# Editing a minibinder against a Phascolarctobacterium DUF7659 family protein

The surface that the binder covered ran across a pair of strands and their neighbouring loops, along an adjacent helix, and out to a patch near the end of the target's chain. The target was a DUF7659 family protein from Phascolarctobacterium, possibly a single domain of it, and the binder was a three-helix protein of 72 residues. All structures and binding outcomes here were computed, not measured.

Target sequence: MIYANYDEYEKTNRKAYYEFTKGKIFYAFNLEQLKEGMESIGLNPKETKRVAYLGAGVYIRADEIQNYKKFKDKQRKEFEENMKIYDFAKSAFKSELANHEYCYTMDPYDAINALGYTSDEINNDPLLHKALKTAKKELLDEY

Starting binder: MKTKKEILKELINETMDEMIEVSQRLIDSGEPDYYSVEAIEQKADSDNPDIVLKVRLDRILKRLYSMLQALE

Predicted structure:
Amino acid sequence: MIYANYDEYEKTNRKAYYEFTKGKIFYAFNLEQLKEGMESIGLNPKETKRVAYLGAGVYIRADEIQNYKKFKDKQRKEFEENMKIYDFAKSAFKSELANHEYCYTMDPYDAINALGYTSDEINNDPLLHKALKTAKKELLDEY
Amino acid sequence: MKTKKEILKELINETMDEMIEVSQRLIDSGEPDYYSVEAIEQKADSDNPDIVLKVRLDRILKRLYSMLQALE
Repeated sequence: MIYANYDEYEKTNRKAYYEFTKGKIFYAFNLEQLKEGMESIGLNPKETKRVAYLGAGVYIRADEIQNYKKFKDKQRKEFEENMKIYDFAKSAFKSELANHEYCYTMDPYDAINALGYTSDEINNDPLLHKALKTAKKELLDEY
Repeated sequence: MKTKKEILKELINETMDEMIEVSQRLIDSGEPDYYSVEAIEQKADSDNPDIVLKVRLDRILKRLYSMLQALE
């Protein structure tokens, strides 16, 4: 899906994540928390085959594990597609530069890394390079 | 250059993807998926290589989250 800007993408994905995980995922680090967690997703604690452990205390309904993988993959692919669009990429850089206080630090690396890039990846991509440069200028002009 | 915190988050995501795949293989084969913190460590010597992998991935995830928490 193509989004108008990064803010619209983030709002949609935050809502989608909440709706996906609600009633499907819980955290537990002891047997009492496991029992409570299974009940929170609509399972009797004896229905041990209907839950899967994803490690580090994370549990999911077993019949949702592939849906979770597809959900993660879909969100990553949508982001990558939208970052090929100049106006989206510029909005993403501008949003993260502001979120990481670029106007105070003059250091873009936290913002770049938050979007999953290295400086080399951006410098070798003319669209991303221009989007970042323009986002810096616009943010500073508005400060 | 990626920060230490961002490197840890990437490793967590990659390790979780592997955990999802091994868990699905266990489900597909009809093997019970092991859970609770005490029970999974007792399966480290399993004859099933996917169960052994799952135990290893769980140890890795716990370590990565502990390292990430120490940076926050």

Each step edited the working design, meaning the best one up to that point, and was compared with it. Edited residues always belong to the binder, and the target's residues are marked as such.

## Step 1: serine in place of Thr3, proline in place of Asp33

With Ser3 and Pro33, predicted binding was stronger than for the starting design. Near the binder's N-terminus, Thr3 had only grazed the target, whereas Ser3 made backbone hydrogen bonds to target Tyr109 and Asn113. In the loop after the first helix, Asp33 had rested against target Ala52. Pro33 added contacts with target Lys49 and Val51 and a backbone-to-backbone hydrogen bond with target Tyr53. Proline's rigid ring may have shaped the loop to fit this strand. Both edits were carried forward.

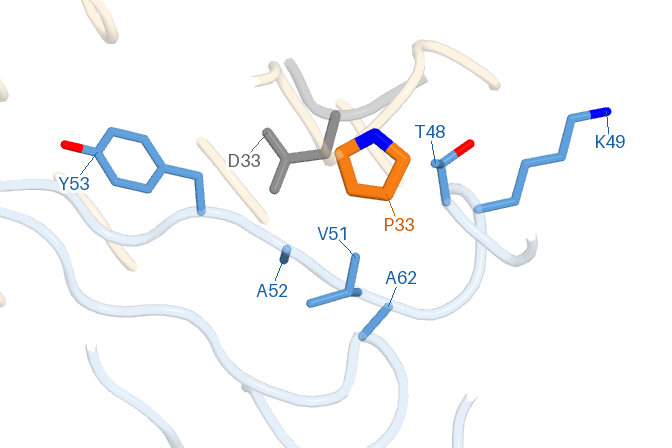
Proline (new side chain, orange) in place of Asp33 (old side chain, gray), beside target Lys49, Val51, Ala52 and Tyr53 (blue). Each close-up shows one of several predicted models, with close polar atoms joined by dashes; the text goes by what most predictions agree on, which may be fewer bonds.

## Step 2: isoleucine in place of Met19, phenylalanine in place of Ile27

In the Ile19 and Phe27 variant, the modelled hold on the target was far weaker, and no reliable complex emerged. Both positions lay in the first helix, where Met19 had leaned on target Leu54 and Ile27 had skimmed target Ala52, Ala62 and Ile65. Either a branched side chain at 19 or a bulky ring at 27 could have spoiled the fit. Neither was kept.

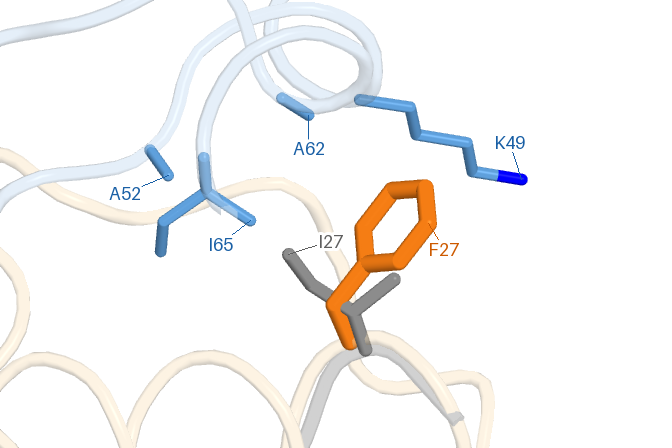
Phenylalanine in place of Ile27, laid onto the earlier design's pose, near target Ala52, Ala62 and Ile65.

## Step 3: isoleucine in place of Met19, phenylalanine in place of Pro33, serine in place of Val37

The variant with Ile19, Phe33 and Ser37 showed a large loss in predicted affinity and could not be placed with confidence. It altered the contact with target Leu54, removed the loop's proline, and put a small polar group where Val37 had met target Phe29, Asn30 and Tyr59. Any of these might have been costly, and the working design stood.

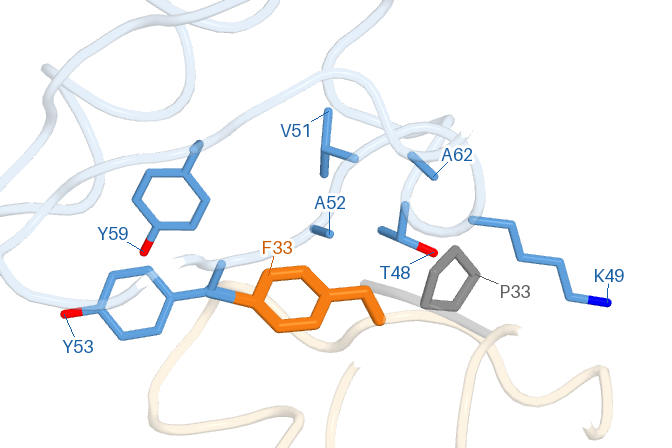
Phenylalanine in place of Pro33, with target Lys49, Val51, Ala52 and Tyr53.

## Step 4: leucine in place of Lys2, histidine in place of Gln24, isoleucine in place of Pro33

Recognition of the target was predicted to deteriorate sharply with Leu2, His24 and Ile33. Lys2 had lain against target Thr118, Gln24 had hydrogen-bonded to target Gln66, and Pro33 had sat along the strand. With three regions changed and no trustworthy pose, the cause remained open. The edits were discarded.

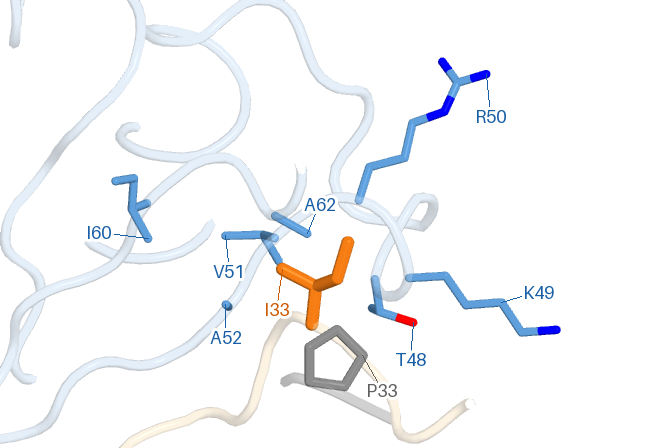
Isoleucine in place of Pro33, laid onto the earlier design's pose, near target Lys49, Val51 and Ala52.

## Step 5: phenylalanine in place of Glu38, glutamine in place of Lys43, leucine in place of Lys54

With Phe38, Gln43 and Leu54 in the binder, computed binding was much weaker and the pose uncertain. Glu38 had touched target Leu31, while Lys43, in the second helix, had no lasting partner. Lys54, in the third helix, had hydrogen-bonded to the backbone of target Tyr53, which a leucine side chain cannot do, though its share of the loss was not isolated. All three were dropped.

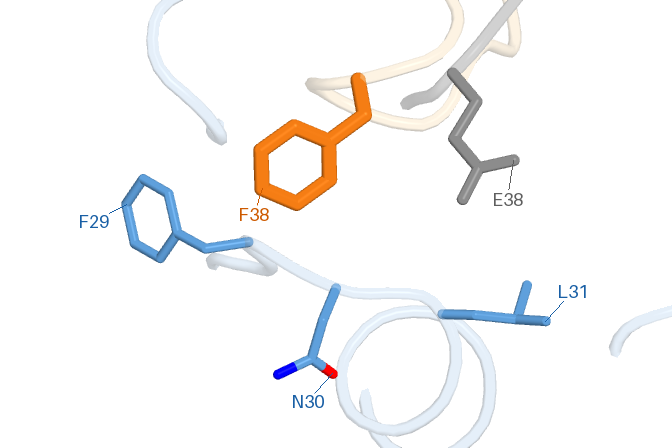
Phenylalanine in place of Glu38, beside target Phe29, Asn30 and Leu31.

## Step 6: glutamine in place of Glu6, aspartate in place of Asn13, aspartate in place of Pro32

In the Gln6, Asp13 and Asp32 variant, the predicted hold was stronger. Gln6 rested on target Asn113 as glutamate had, and Asp32 came just within reach of target Thr48 and Lys49. Asn13 had only brushed target Lys72, but Asp13 formed salt bridges with target Lys72 and Arg76, and binder Asp17 gained a bridge to that arginine. Matching this basic patch with negative charge was a plausible source of the gain. All three entered the working design.

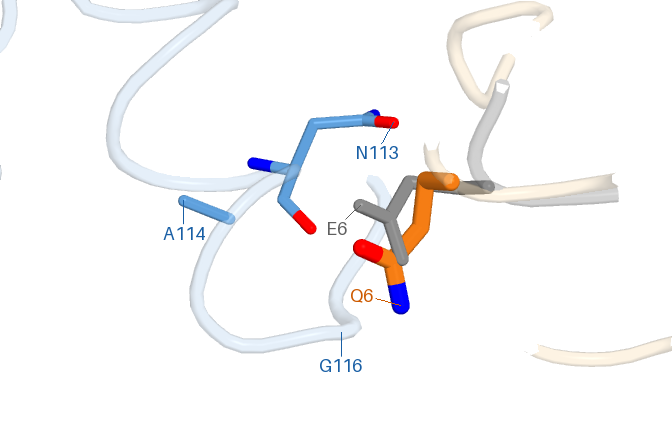
Glutamine in place of Glu6, near target Asn113, Ala114 and Gly116.

## Step 7: glutamate in place of Gln6, alanine in place of Ile20, lysine in place of Tyr34

The variant with Glu6, Ala20 and Lys34 suffered a large loss in computed affinity, leaving no dependable pose. Glu6 merely restored an earlier residue. Ile20 had nestled among target Leu54, Tyr68, Lys69 and Lys72, a space alanine was probably too small to fill. Tyr34 had spread its ring against target Leu34, Thr48, Val51 and Tyr59. Two substantial nonpolar contacts thus changed together, and the variant was set aside.

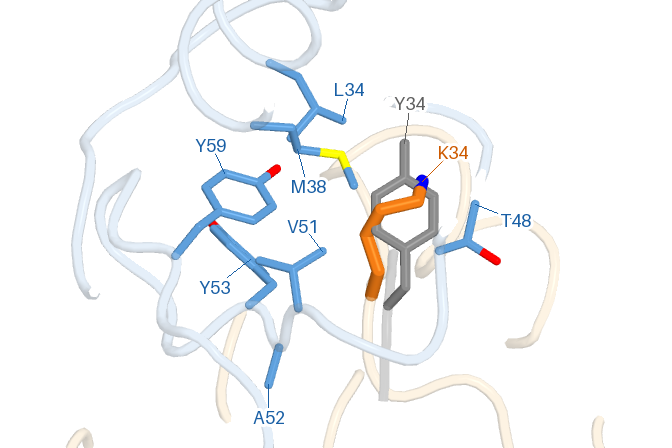
Lysine in place of Tyr34, among target Leu34, Thr48, Val51 and Tyr59.

## Step 8: glutamate in place of Asp32

Recognition was predicted to stay about the same with Glu32. The longer acid reached target Thr48 and hydrogen-bonded to it, while binder Tyr35 lost its packing against target Tyr53. The two changes may have cancelled, or an exposed hydrogen bond may have been worth little. Asp32 stayed.

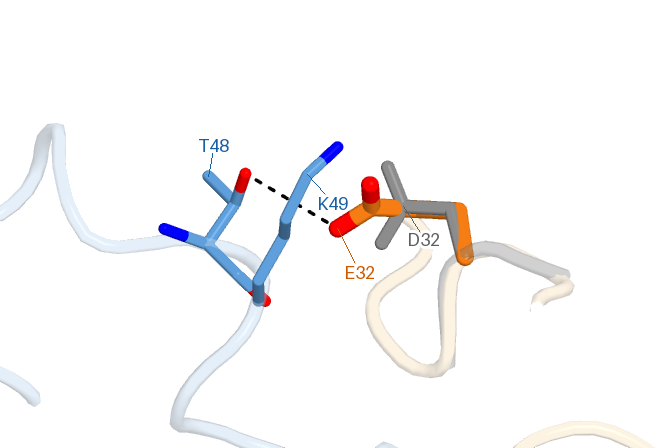
Glutamate in place of Asp32, beside target Thr48 and Lys49.

## Step 9: asparagine in place of Asp13, lysine in place of Tyr34

With Asn13 and Lys34, modelled binding was weaker. Neutral Asn13 made a hydrogen bond to target Lys72 instead of the salt bridges, and Asp17 lost its bridge to target Arg76. Lys34 kept target Thr48 and Val51, adding a backbone hydrogen bond to the latter, but lost target Leu34 and Tyr59. Both charge pairing and aromatic packing could have mattered, and neither edit was retained. The milder loss than in step 7 cast suspicion on Ala20 there.

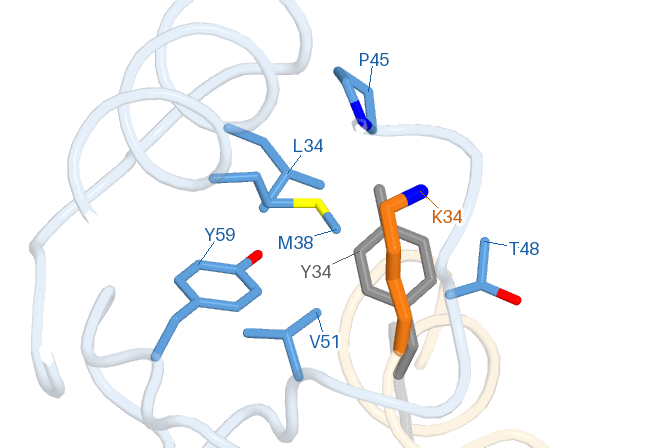
Lysine in place of Tyr34, with target Leu34, Thr48, Val51 and Tyr59.

## Step 10: arginine in place of Lys54

In the Arg54 variant, the predicted hold was weaker. Arginine preserved the charge but only grazed target Tyr53, losing lysine's hydrogen bond to its backbone. New contacts from binder Ser23 to that backbone and from Ile27 to target Ala62 did not make up the difference. The site may have suited a slimmer side chain, and Lys54 remained.

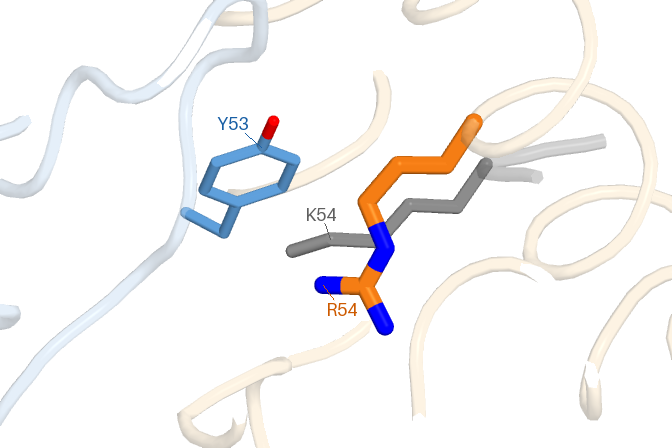
Arginine in place of Lys54, next to target Tyr53.

## Step 11: threonine in place of Asp13, leucine in place of Ile27

The Thr13 and Leu27 variant showed a large drop in predicted affinity. Leu27 settled more closely against target Ala62, but Thr13 made no salt bridges and scarcely reached target Arg76. Binder Ile20 also lost target Lys72, and Val37 lost target Asn30. As in step 9, removing the acid at 13 accompanied a decline, though again alongside another edit. Both were rejected.

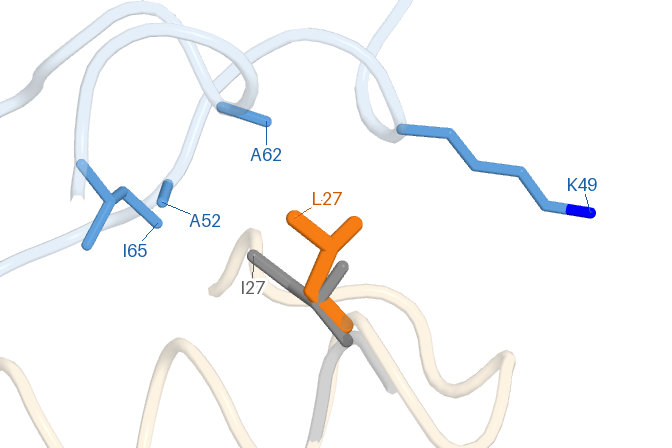
Leucine in place of Ile27, near target Ala52, Ala62 and Ile65.

## Step 12: proline in place of Gln6, aspartate in place of Glu38, valine in place of Asp58

Recognition was predicted to deteriorate greatly with Pro6, Asp38 and Val58. Pro6 traded target Asn113 for target His100, Asp110 and Ala114, and binder Met1 and Ser3 lost their backbone bonds to target Tyr109, suggesting a displaced N-terminus. The shorter Asp38 no longer reached target Leu31. In the third helix, Val58 still touched target Tyr53 but could not reproduce aspartate's hydrogen bonds to it and to the backbone of target Ala56. None was adopted.

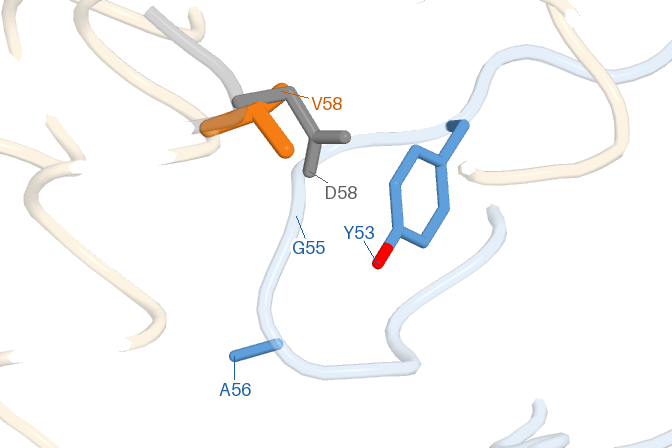
Valine in place of Asp58, beside target Tyr53, Gly55 and Ala56.

## Step 13: proline in place of Ser36

With Pro36, computed binding was stronger. Serine and proline both made only glancing contact with target Leu34 and Tyr59, so the contacts did not explain the gain. Proline may have stiffened the loop between binder Tyr34 and Val37 in a shape suited to the target. It joined the working design.

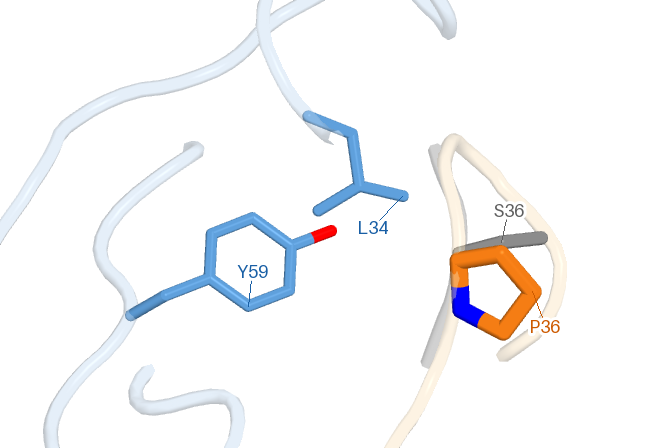
Proline in place of Ser36, near target Leu34 and Tyr59.

## Step 14: tyrosine in place of Lys54

In the Tyr54 variant, the modelled hold was weaker. Tyrosine kept a hydrogen bond to the backbone of target Tyr53 and added packing against that residue, while binder Asp58 lost touch with target Gly55. These contacts gave no clear reason for the loss, although bulk was a possibility, as with arginine. Lys54 was kept.

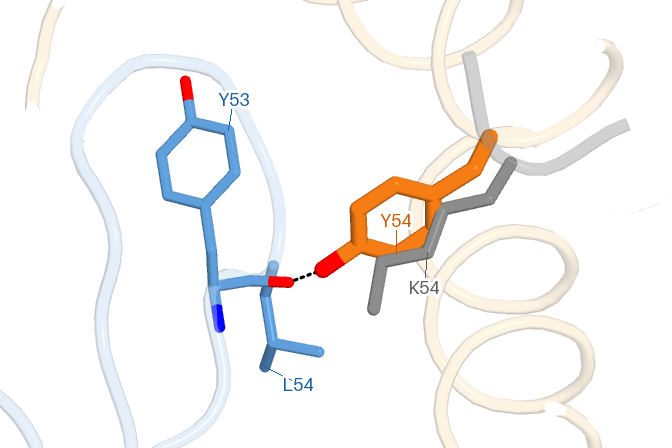
Tyrosine in place of Lys54, beside target Tyr53 and Leu54.

## Step 15: threonine in place of Met1, phenylalanine in place of Lys2

The Thr1 and Phe2 variant gave a large loss in predicted affinity. Phe2 lay against target Thr118 as lysine had, but Thr1 lacked methionine's backbone hydrogen bond to target Tyr109. Binder Ser3 also lost its backbone bonds to target Tyr109 and Asn113. The side chains here apparently helped position the main chain, and the pair was dropped.

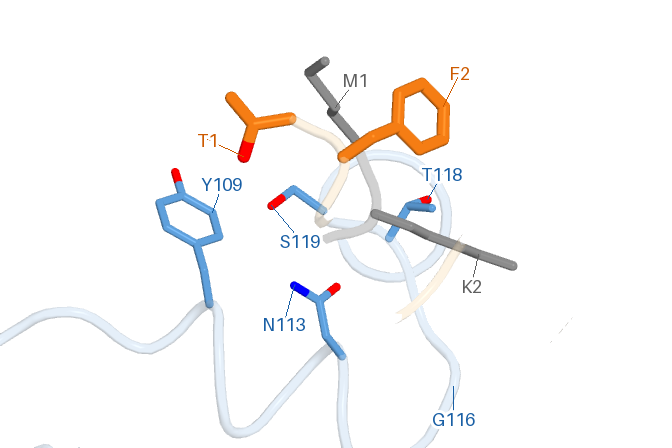
Threonine in place of Met1 and phenylalanine in place of Lys2, near target Tyr109, Asn113 and Thr118.

## Step 16: asparagine in place of Glu21

Recognition was expected to continue essentially unaltered with Asn21. Both residues, in the first helix, only skirted target Lys69. Glutamate had formed no salt bridge there, which probably explained why its charge was dispensable. The working design kept Glu21.

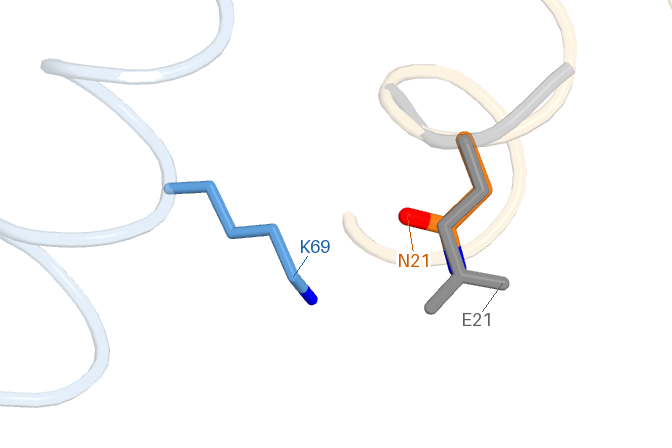
Asparagine in place of Glu21, near target Lys69.

## Step 17: glutamate in place of Met16, aspartate in place of Tyr35, leucine in place of Tyr65

With Glu16, Asp35 and Leu65, predicted binding was stronger. Met16 had leaned on target Leu54, whereas Glu16 formed a salt bridge with target Lys72. Asp35 preserved tyrosine's contact with target Tyr53 and its backbone bond to target Tyr59. Leu65 touched target Ala56 more lightly than tyrosine had, while binder Leu61 gained contact there. Another acid at the basic patch was an appealing explanation, but was not tested alone. All three were carried forward.

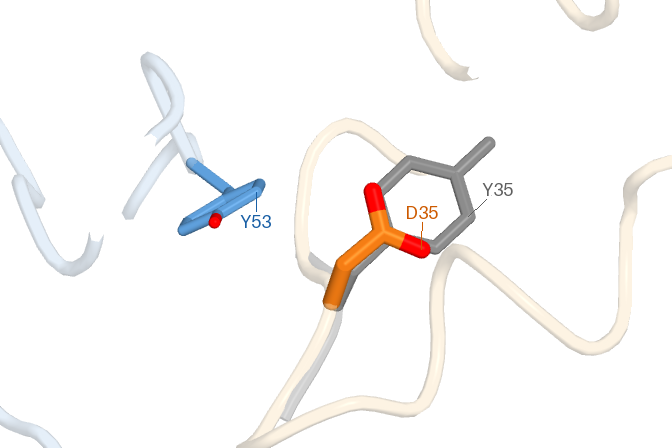
Aspartate in place of Tyr35, next to target Tyr53.

## Step 18: aspartate in place of Pro33

In the Asp33 variant, the computed hold was weaker. Aspartate made no lasting contact, giving up proline's packing against target Ala52 and the backbone bond with target Tyr53. A new hydrogen bond from binder Ser23 to that backbone did not compensate. This lone reversal showed that Pro33 contributed in its own right, probably by fixing the loop's shape, and it stayed.

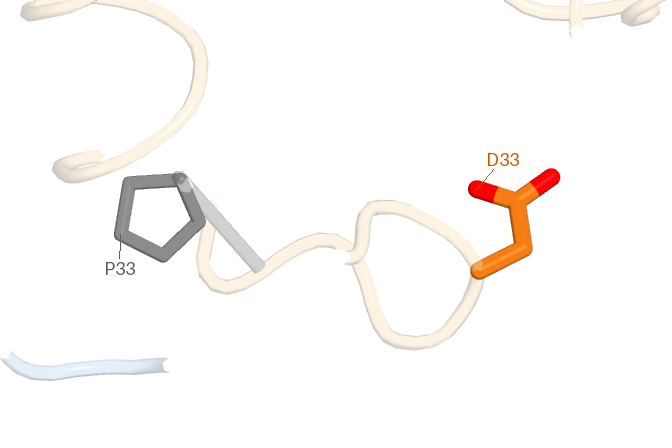
Aspartate in place of Pro33, with the old binder laid onto the new pose and no target residue close enough to draw.

## Step 19: methionine in place of Ile20, arginine in place of Asp58, aspartate in place of Leu65

The variant with Met20, Arg58 and Asp65 showed a large loss in modelled affinity, with no credible placement on the target. Ile20 had fitted against target Leu54 and Tyr68, and Leu65 had lightly touched target Ala56. Arg58 put a long positive side chain where a short acid had hydrogen-bonded to target Tyr53 and Ala56. That was a plausible culprit, but the edits could not be separated, and none was kept.

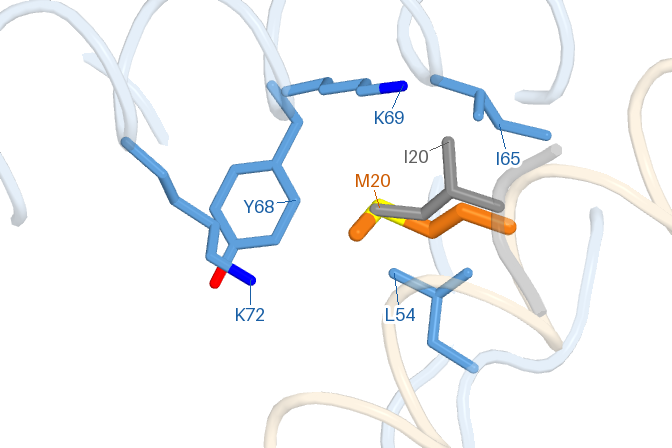
Methionine in place of Ile20, among target Leu54, Ile65, Tyr68, Lys69 and Lys72.

## The resulting design

The best design overall came from step 17. It carried Ser3, Gln6, Asp13, Glu16, Asp32, Pro33, Asp35, Pro36 and Leu65, and was predicted to bind far better than the start, with a confidently modelled interface.

Final binder: MKSKKQILKELIDETEDEMIEVSQRLIDSGEDPYDPVEAIEQKADSDNPDIVLKVRLDRILKRLLSMLQALE

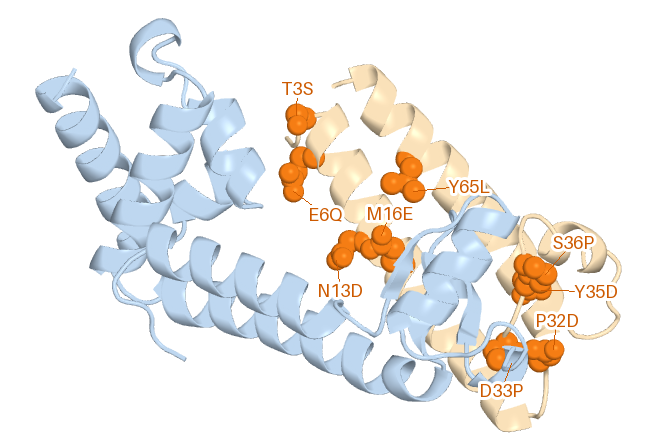
The whole final complex, with the target pale blue, the binder pale orange and side chains that differ from the start as orange spheres.

## What this target wanted from a binder

The predictions favored a rigid loop along the target's strands, with prolines at binder positions 33 and 36, each supported by a single edit. Around target Tyr53 they favored lysine at 54 over arginine or tyrosine, together with a short, hydrogen-bonding acid at 58.

Evidence elsewhere came mostly from combined edits. It favored acids at binder positions 13, 16 and 17 facing target Lys72 and Arg76, and an N-terminus of Met1, Lys2 and Ser3 whose backbone bonded to target Tyr109 and Asn113. Nonpolar contact came from binder Met19 and Ile20 at target Leu54, and from Tyr34 and Val37 near target Tyr59.

The changes to avoid, by these predictions, were removing the loop prolines, neutralizing position 13, replacing the nonpolar anchors or Asp58, and disturbing the N-terminal backbone. Conservative edits at peripheral positions 21 and 32 made little computed difference, even when they added a hydrogen bond.